# Designing a minibinder against the HPr-like protein Crh

An exposed hydrophobic patch bordered by charged and polar groups poses an awkward chemical problem. A binder has to cover the greasy side chains while supplying partners for any polar groups it cuts off from water. This site on the HPr-like protein Crh from Pirellulaceae presented that problem to a 78-residue minibinder. All structures and binding outcomes described here were computed, and none was measured.

Target sequence: MTHQQATRRVEIKNRQGLHARPADAFVKLANQFQSEIEIERDTLRVSGKSILDLLTLVAEQGVQLTIIASGPDAEAAVDALAALVDSFVEEDEQPDTQPD

Starting binder: SIVDRAIARALEEKAEELIREGKGEKEVRKELIKLVNEVIEYGNKTLLVDLKRKIKEAKSADEIYRYTNIAIKALRQL

In the starting model, the binder's third and fourth helices lay across target Ile51, Leu52 and Leu55, with polar contacts to Ser50 and Asp53 alongside. Its C-terminus reached target Ala20, Arg21 and Asp24. In each round a script changed the working design, meaning the best so far, and the variant was compared with it.

## Round 1: L78F

L78F came out ahead in the prediction and was kept. The binder's terminal leucine had rested against target Ala20, Arg21 and Asp24. Phenylalanine retained those neighbors, and its backbone gained a hydrogen bond to Arg21. The broader ring may have seated the chain end better against this target helix.

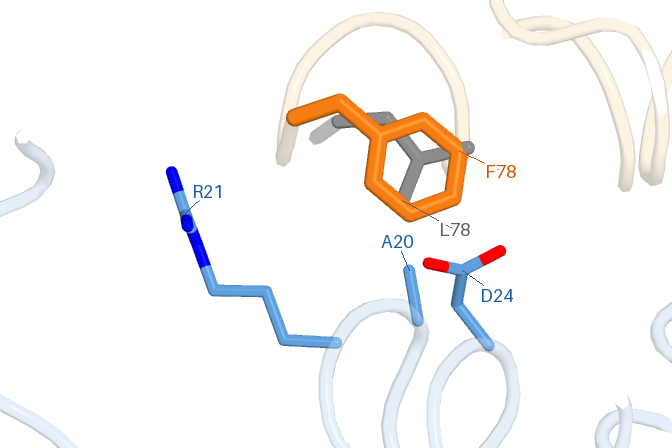
L78F beside target Ala20, Arg21 and Asp24, with the old side chain gray, the new one orange and target residues blue. Throughout, dashed lines are the polar contacts of just the one model drawn; the text follows the consensus of the predictions, so the two can differ.

## Round 2: D4N, I19A and T46V

The calculation favored D4N, I19A and T46V together, and all entered the working design. In binder helix 3, Thr46 had touched target Val27, while valine also reached Lys28 and Ile51. Trading a hydroxyl for a methyl plausibly suited that carbon-rich surface.

In helix 1, Asn4 gained a hydrogen bond to target Asp100, as did the backbone of binder Ser1, perhaps because a repelling negative charge was gone. Position 19 had no lasting target contact either way. No single change could be credited.

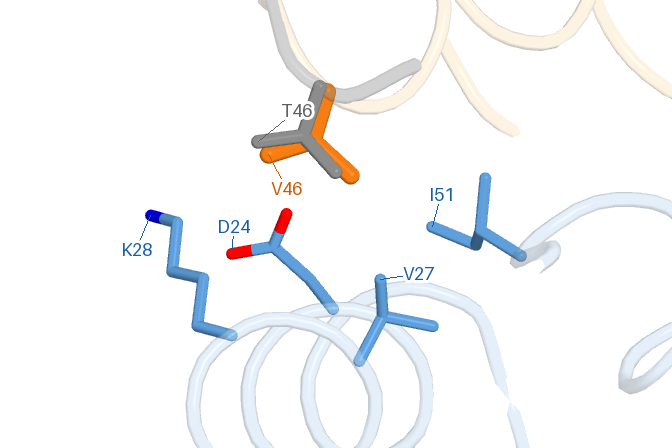
T46V with target Asp24, Val27, Lys28 and Ile51.

## Round 3: I70F, Q77R and F78M

With I70F, Q77R and F78M, the variant scored far below the working design and was dropped. In binder helix 4, Phe70 exchanged target Leu52 for Thr56. Arg77 reached target Gln16 and His19 but gave up glutamine's hydrogen bond to the Ala20 backbone. At the binder's end, Met78 lost phenylalanine's contacts with target Arg21. Any of these losses could have contributed.

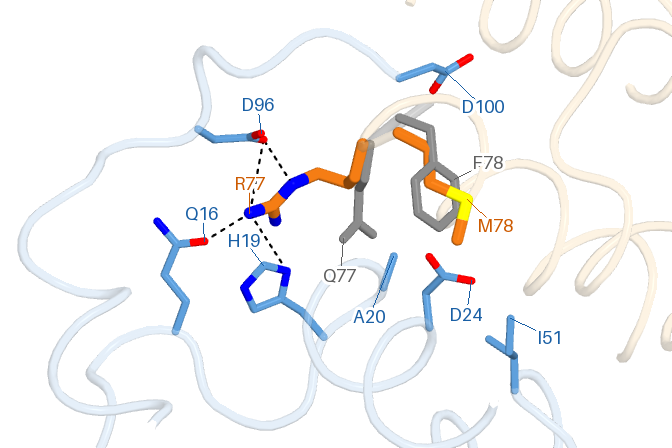
F78M and Q77R amid target residues including Gln16, His19, Ala20 and Asp24.

## Round 4: Q77V

Q77V alone was strongly disfavored by the calculation and was not kept. The binder backbone still bonded to target Arg21, but the packing and hydrogen bond with target Ala20 disappeared. Valine is short and has no polar tip, so glutamine's reach and amide group were probably what was missed.

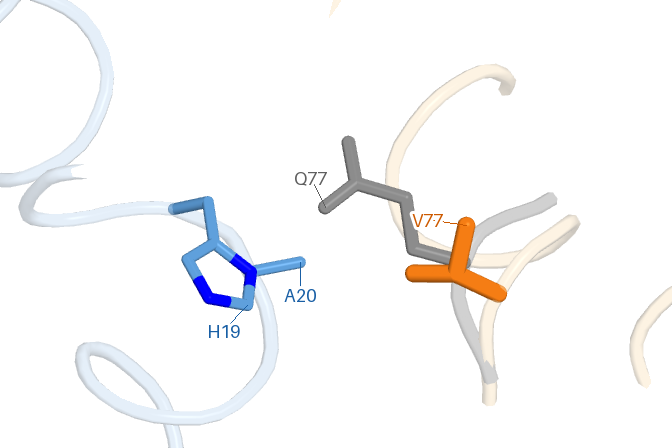
Q77V near target His19 and Ala20.

## Round 5: I70F

By itself, I70F came out behind in the prediction, so isoleucine stayed. Binder Ile70 had lain against target Leu52 and Leu55, whereas the ring met Leu55 and Thr56. Helix 3 contacts shifted too: binder Leu47 gained target Leu52, but Val46 lost target Val27 and Asp50 no longer pressed against target Ile51. The extra bulk may have disturbed how both helices sat.

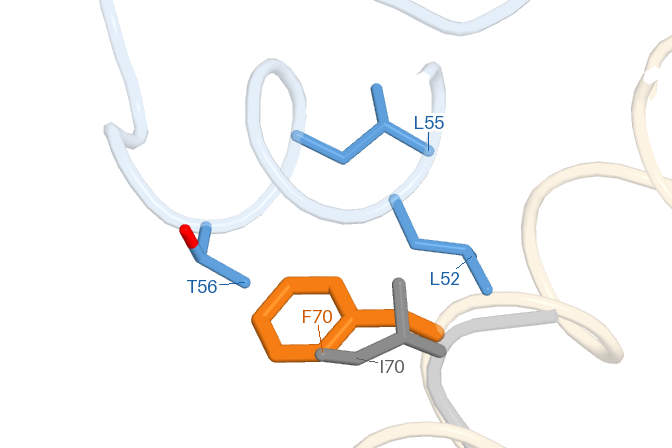
I70F with target Leu52, Leu55 and Thr56.

## Round 6: R66F

R66F was predicted to bind more tightly and was carried forward. Arg66, in binder helix 4, had only grazed target Thr56, while phenylalanine settled against it. A rigid, nonpolar ring can cover a threonine's methyl group without pulling a charge out of water, which may explain the gain.

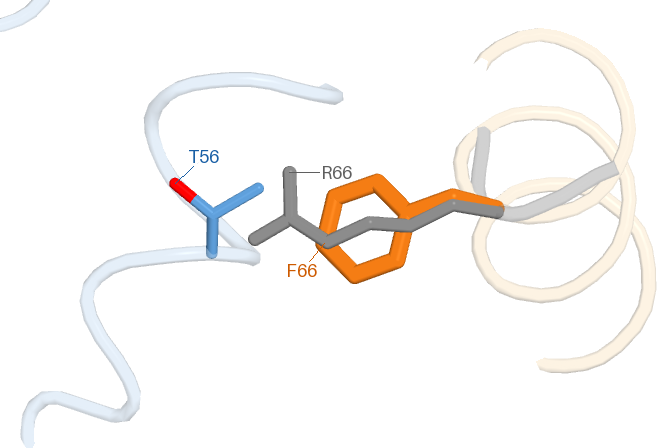
R66F beside target Thr56.

## Round 7: I2S, N4D and F78A

The combination of I2S, N4D and F78A was much less likely to bind, by the model, and was discarded. Binder positions 2 and 4 had no persistent target contact before or after, since Asn4's earlier hydrogen bond was no longer steady in the working design. Ala78 lost all contact with target Ala20, Arg21 and Asp24, and binder Asn44 lost its bond to Asp24. Removing the ring was the likeliest cause, though it was not tested alone.

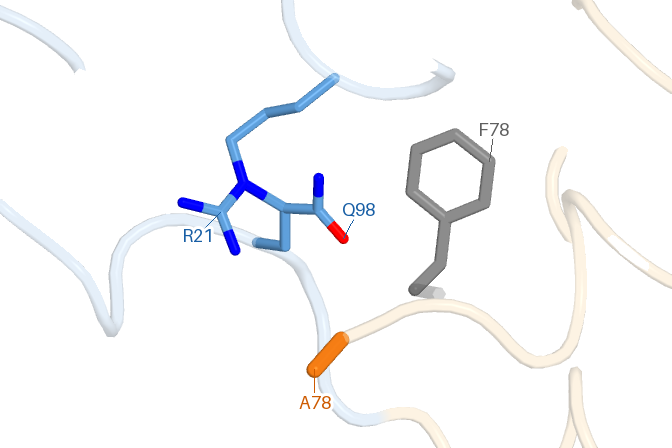
F78A with target Arg21 and Gln98, the old binder superimposed on the new pose.

## Round 8: L47V, L51G and F78Y

L47V, L51G and F78Y fell far behind in the prediction, and none was retained. Both leucines, in binder helix 3, had helped cover target Leu52. Val47 no longer reached it, and Gly51 hardly did. Binder Tyr78 gained a hydrogen bond to target Asp24 but stopped resting against Arg21. Thinner hydrophobic cover and glycine's tendency to weaken helices may have outweighed the new contacts, leaving tyrosine's own effect unknown.

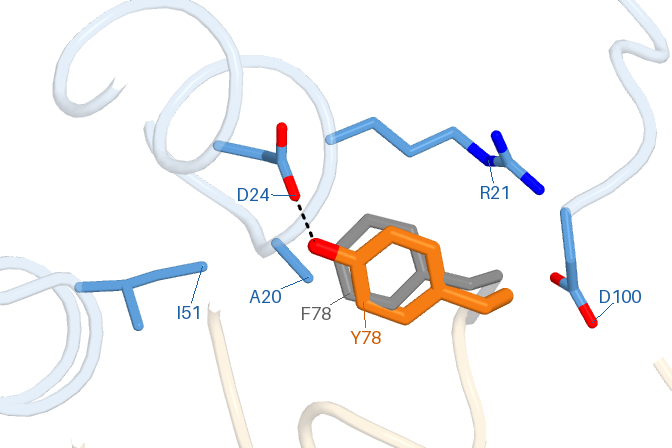
F78Y among target Ala20, Arg21, Asp24, Ile51 and Asp100.

## Round 9: R53N, F66W and A74L

The calculation heavily disfavored R53N, F66W and A74L, leaving the working design unchanged. Binder Asn53 lost a faint contact with target Ser50, and Trp66 lost the packing against target Thr56. In helix 4, Leu74 made fuller contact with target Ala20 and Leu55. However, binder Ile70 lost Leu55, and Gln77 lost its hydrogen bonds to target His19 and Ala20. The larger leucine may have crowded out its neighbors.

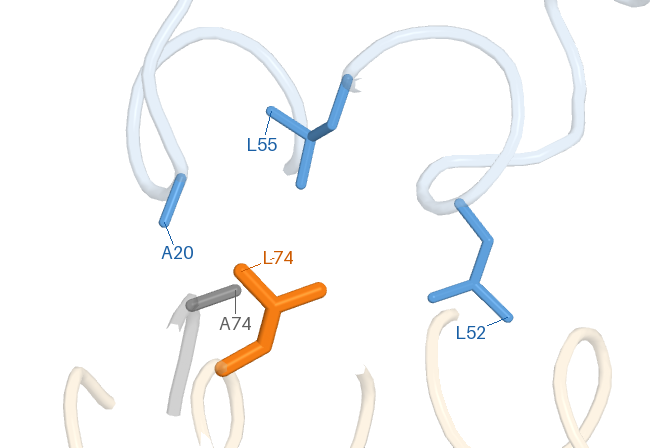
A74L with target Ala20, Leu52 and Leu55.

## Round 10: V3I, A6L and E12K

V3I, A6L and E12K scored about level with the working design and were not adopted. All lay in binder helix 1 and made no sustained target contact in either form, consistent with even a charge reversal making little difference.

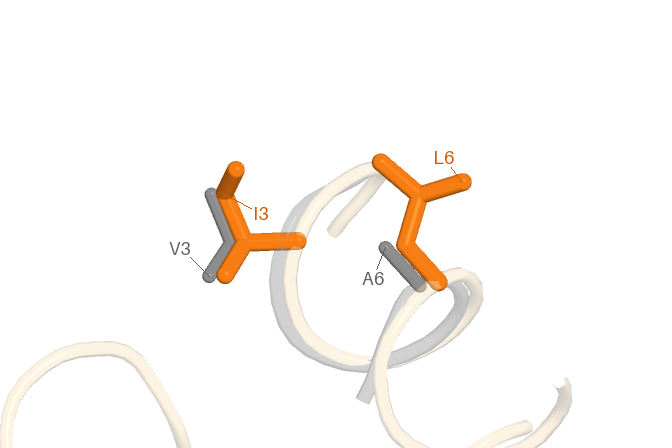
V3I and A6L, with no target residue near enough to draw.

## Round 11: K54R

K54R was predicted to bind much more weakly, so lysine remained. In binder helix 3, both side chains lay against target Leu52 and formed a salt bridge with Asp53, so the contacts did not explain the result. Arginine's broad, flat tip may have fitted less well, but that is conjecture.

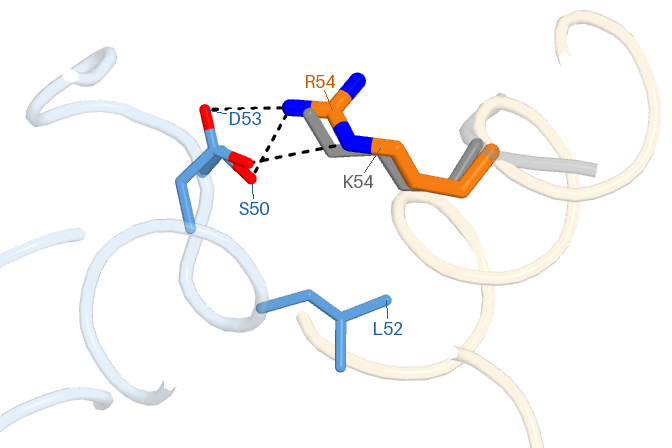
K54R beside target Ser50, Leu52 and Asp53.

## Round 12: D50W

D50W scored far below the working design and was rejected. Asp50, in binder helix 3, had hydrogen-bonded to target Ser50 and the backbone of Ile51 and Leu52. Backbone NH groups at the start of a helix lack their usual partners, and a carboxylate suits them well. Tryptophan is much larger and cannot accept those bonds. The variant could not be placed reliably, so its contacts were unknown.

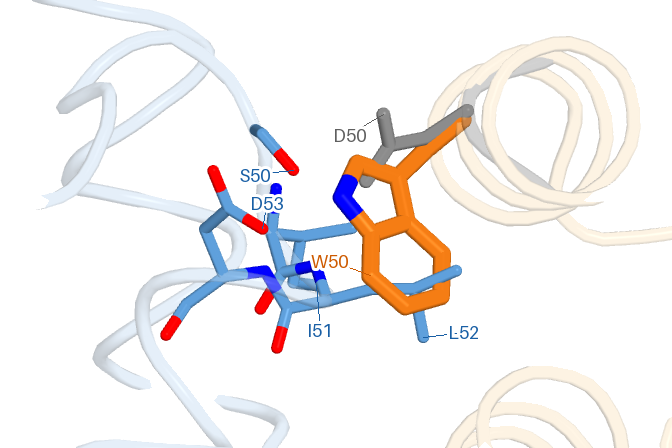
D50W overlaid on the earlier design's pose, with target Ser50, Ile51, Leu52 and Asp53.

## Round 13: S1N, K54Y and Q77F

By the model, S1N, K54Y and Q77F made binding far less likely, and they were set aside. No trustworthy pose emerged, so only the old contacts offered clues. Binder Ser1 had merely brushed target Asp100. Probably more important, Tyr54 lacked the charge that had paired with target Asp53, and Phe77 lacked the amide for bonding to target His19 and Ala20.

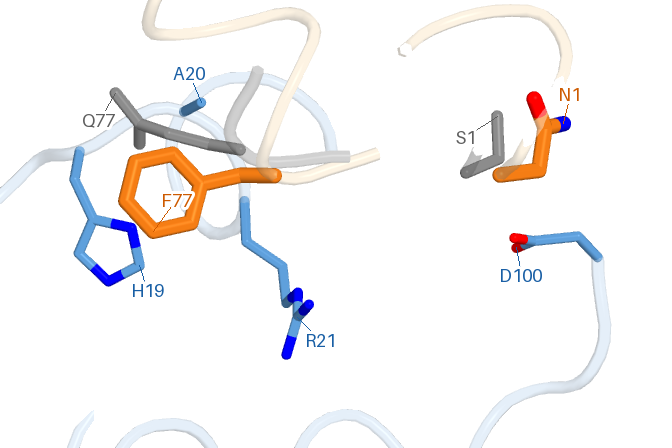
Q77F and S1N with target His19, Ala20, Arg21 and Asp100.

## Round 14: R53K

R53K left the prediction essentially unchanged and was not taken up. Arg53, in binder helix 3, had only skimmed target Ser50, and lysine made no consistent contact. That marginal touch apparently contributed little.

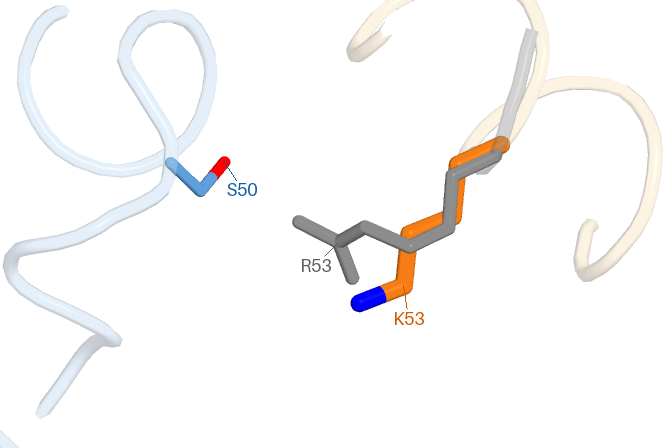
R53K near target Ser50.

## Round 15: N4E, N44S and N69R

N4E, N44S and N69R came out roughly even with the working design, which stayed in place. Binder positions 4 and 69 had no stable target partner before or after. In the loop before helix 3, Ser44 lost asparagine's hydrogen bond to target Asp24, and binder Gln77 also lost its bond to target His19. Both bonds seemed dispensable here, unless the other changes compensated.

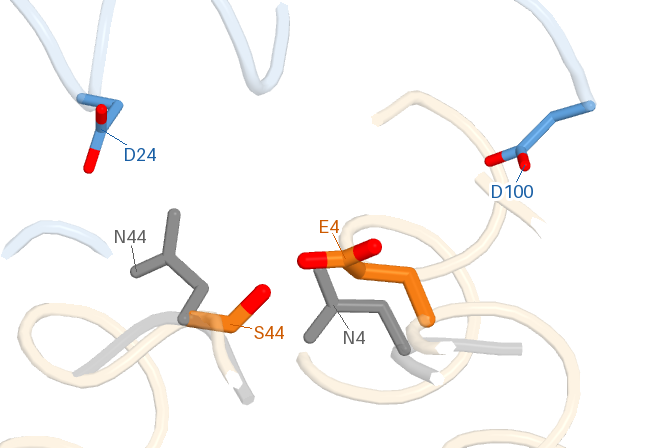
N44S and N4E with target Asp24 and Asp100.

## Round 16: D50S

The prediction put D50S far behind, and aspartate was retained. The binder's new serine still hydrogen-bonded to target Ser50 and touched Leu52, but the bonds to the target's Ile51 and Leu52 backbone were gone. Since serine added no bulk, the result pointed to those backbone bonds, and perhaps the negative charge, as aspartate's main contribution.

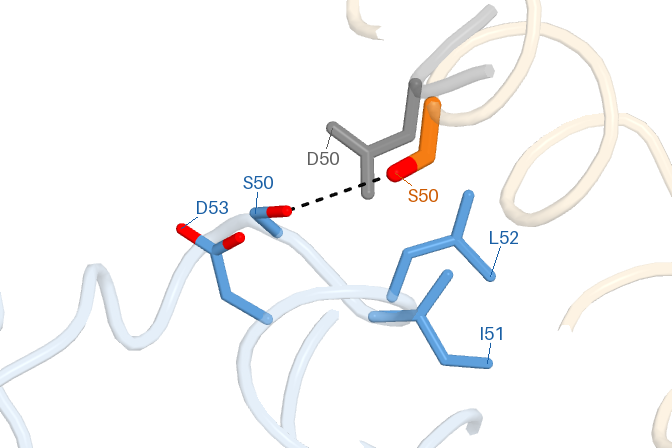
D50S beside target Ser50, Ile51, Leu52 and Asp53.

## Round 17: Y67V

Y67V was sharply disfavored by the calculation and went no further. Like tyrosine, valine at this helix 4 position touched target Leu52. However, binder Phe66 lost target Thr56, and binder Asp50 lost its packing against target Ile51. The large ring may have supported the surrounding interface as well as covering the leucine.

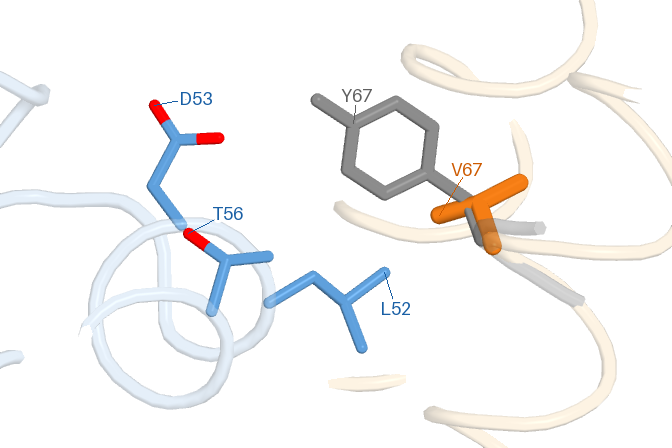
Y67V with target Leu52, Asp53 and Thr56.

## Round 18: N44Y, F66Y and Q77M

Together, N44Y, F66Y and Q77M gave much weaker predicted binding and were dropped. Binder Tyr44 kept a hydrogen bond to target Asp24, and Tyr66 still met target Thr56. Met77, however, lost the bonds to target His19, Ala20 and Arg21, leaving only glancing contacts. That echoed Q77V and made position 77 the leading suspect, without clearing the tyrosines.

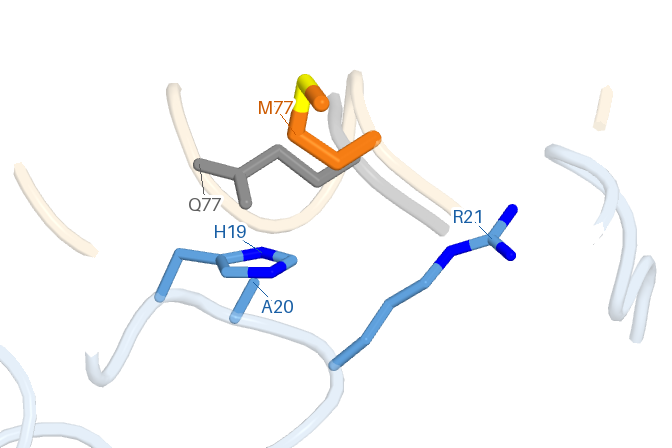
Q77M near target His19, Ala20 and Arg21.

## Round 19: D50H

D50H was far less likely to bind, by the model, and was not kept. The variant had no dependable pose to inspect. Histidine is bulkier than aspartate and usually neutral, so it probably could not reproduce the bonds to target Ser50 and the adjoining backbone. Like tryptophan and serine, it lacked the carboxylate.

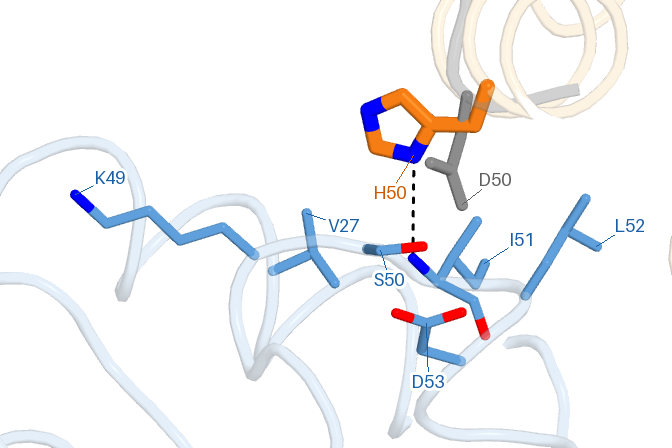
D50H among target residues including Ser50, Ile51, Leu52 and Asp53.

## The resulting design: D4N, I19A, T46V, R66F and L78F

The best design was the one reached in round 6. It came out far ahead of the start in the prediction, with a confidently modelled interface.

Final binder: SIVNRAIARALEEKAEELAREGKGEKEVRKELIKLVNEVIEYGNKVLLVDLKRKIKEAKSADEIYFYTNIAIKALRQF

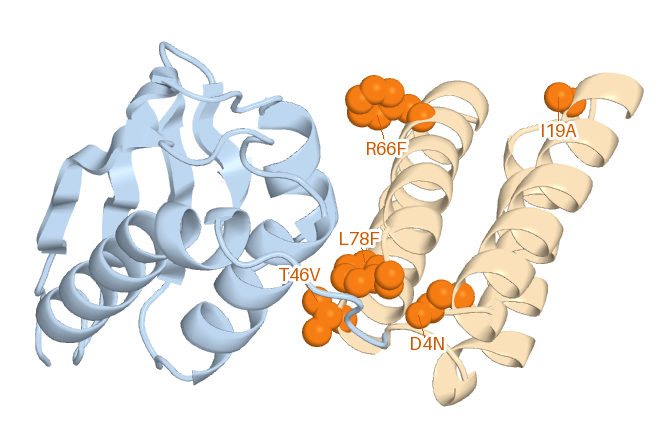
The final complex, with the target pale blue, the binder pale orange and side chains that differ from the start as orange spheres.

## What this target wants from a binder

The predictions favored a hydrophobic cradle around target Ile51, Leu52 and Leu55, formed by binder Val46, Leu47, Leu51, Tyr67 and Ile70. Size mattered in both directions, since shrinking Tyr67 to valine and enlarging Ile70 to phenylalanine were each disfavored. At the edges, phenylalanine was favored at binder position 66, against target Thr56, and at 78, against target Ala20, Arg21 and Asp24.

The polar preferences were narrow: aspartate at binder position 50 for the backbone of target Ile51 and Leu52, lysine at 54 for target Asp53, and glutamine at 77 for the backbone of target Ala20. Several helix 1 positions, and binder positions 44, 53 and 69, tolerated some change. By these predictions, a designer should avoid replacing Asp50, Lys54 or Gln77, even with a swap as mild as K54R. On the less direct evidence of combined changes, it also looked risky to trim the helix 3 leucines, enlarge Ala74 or remove the terminal ring.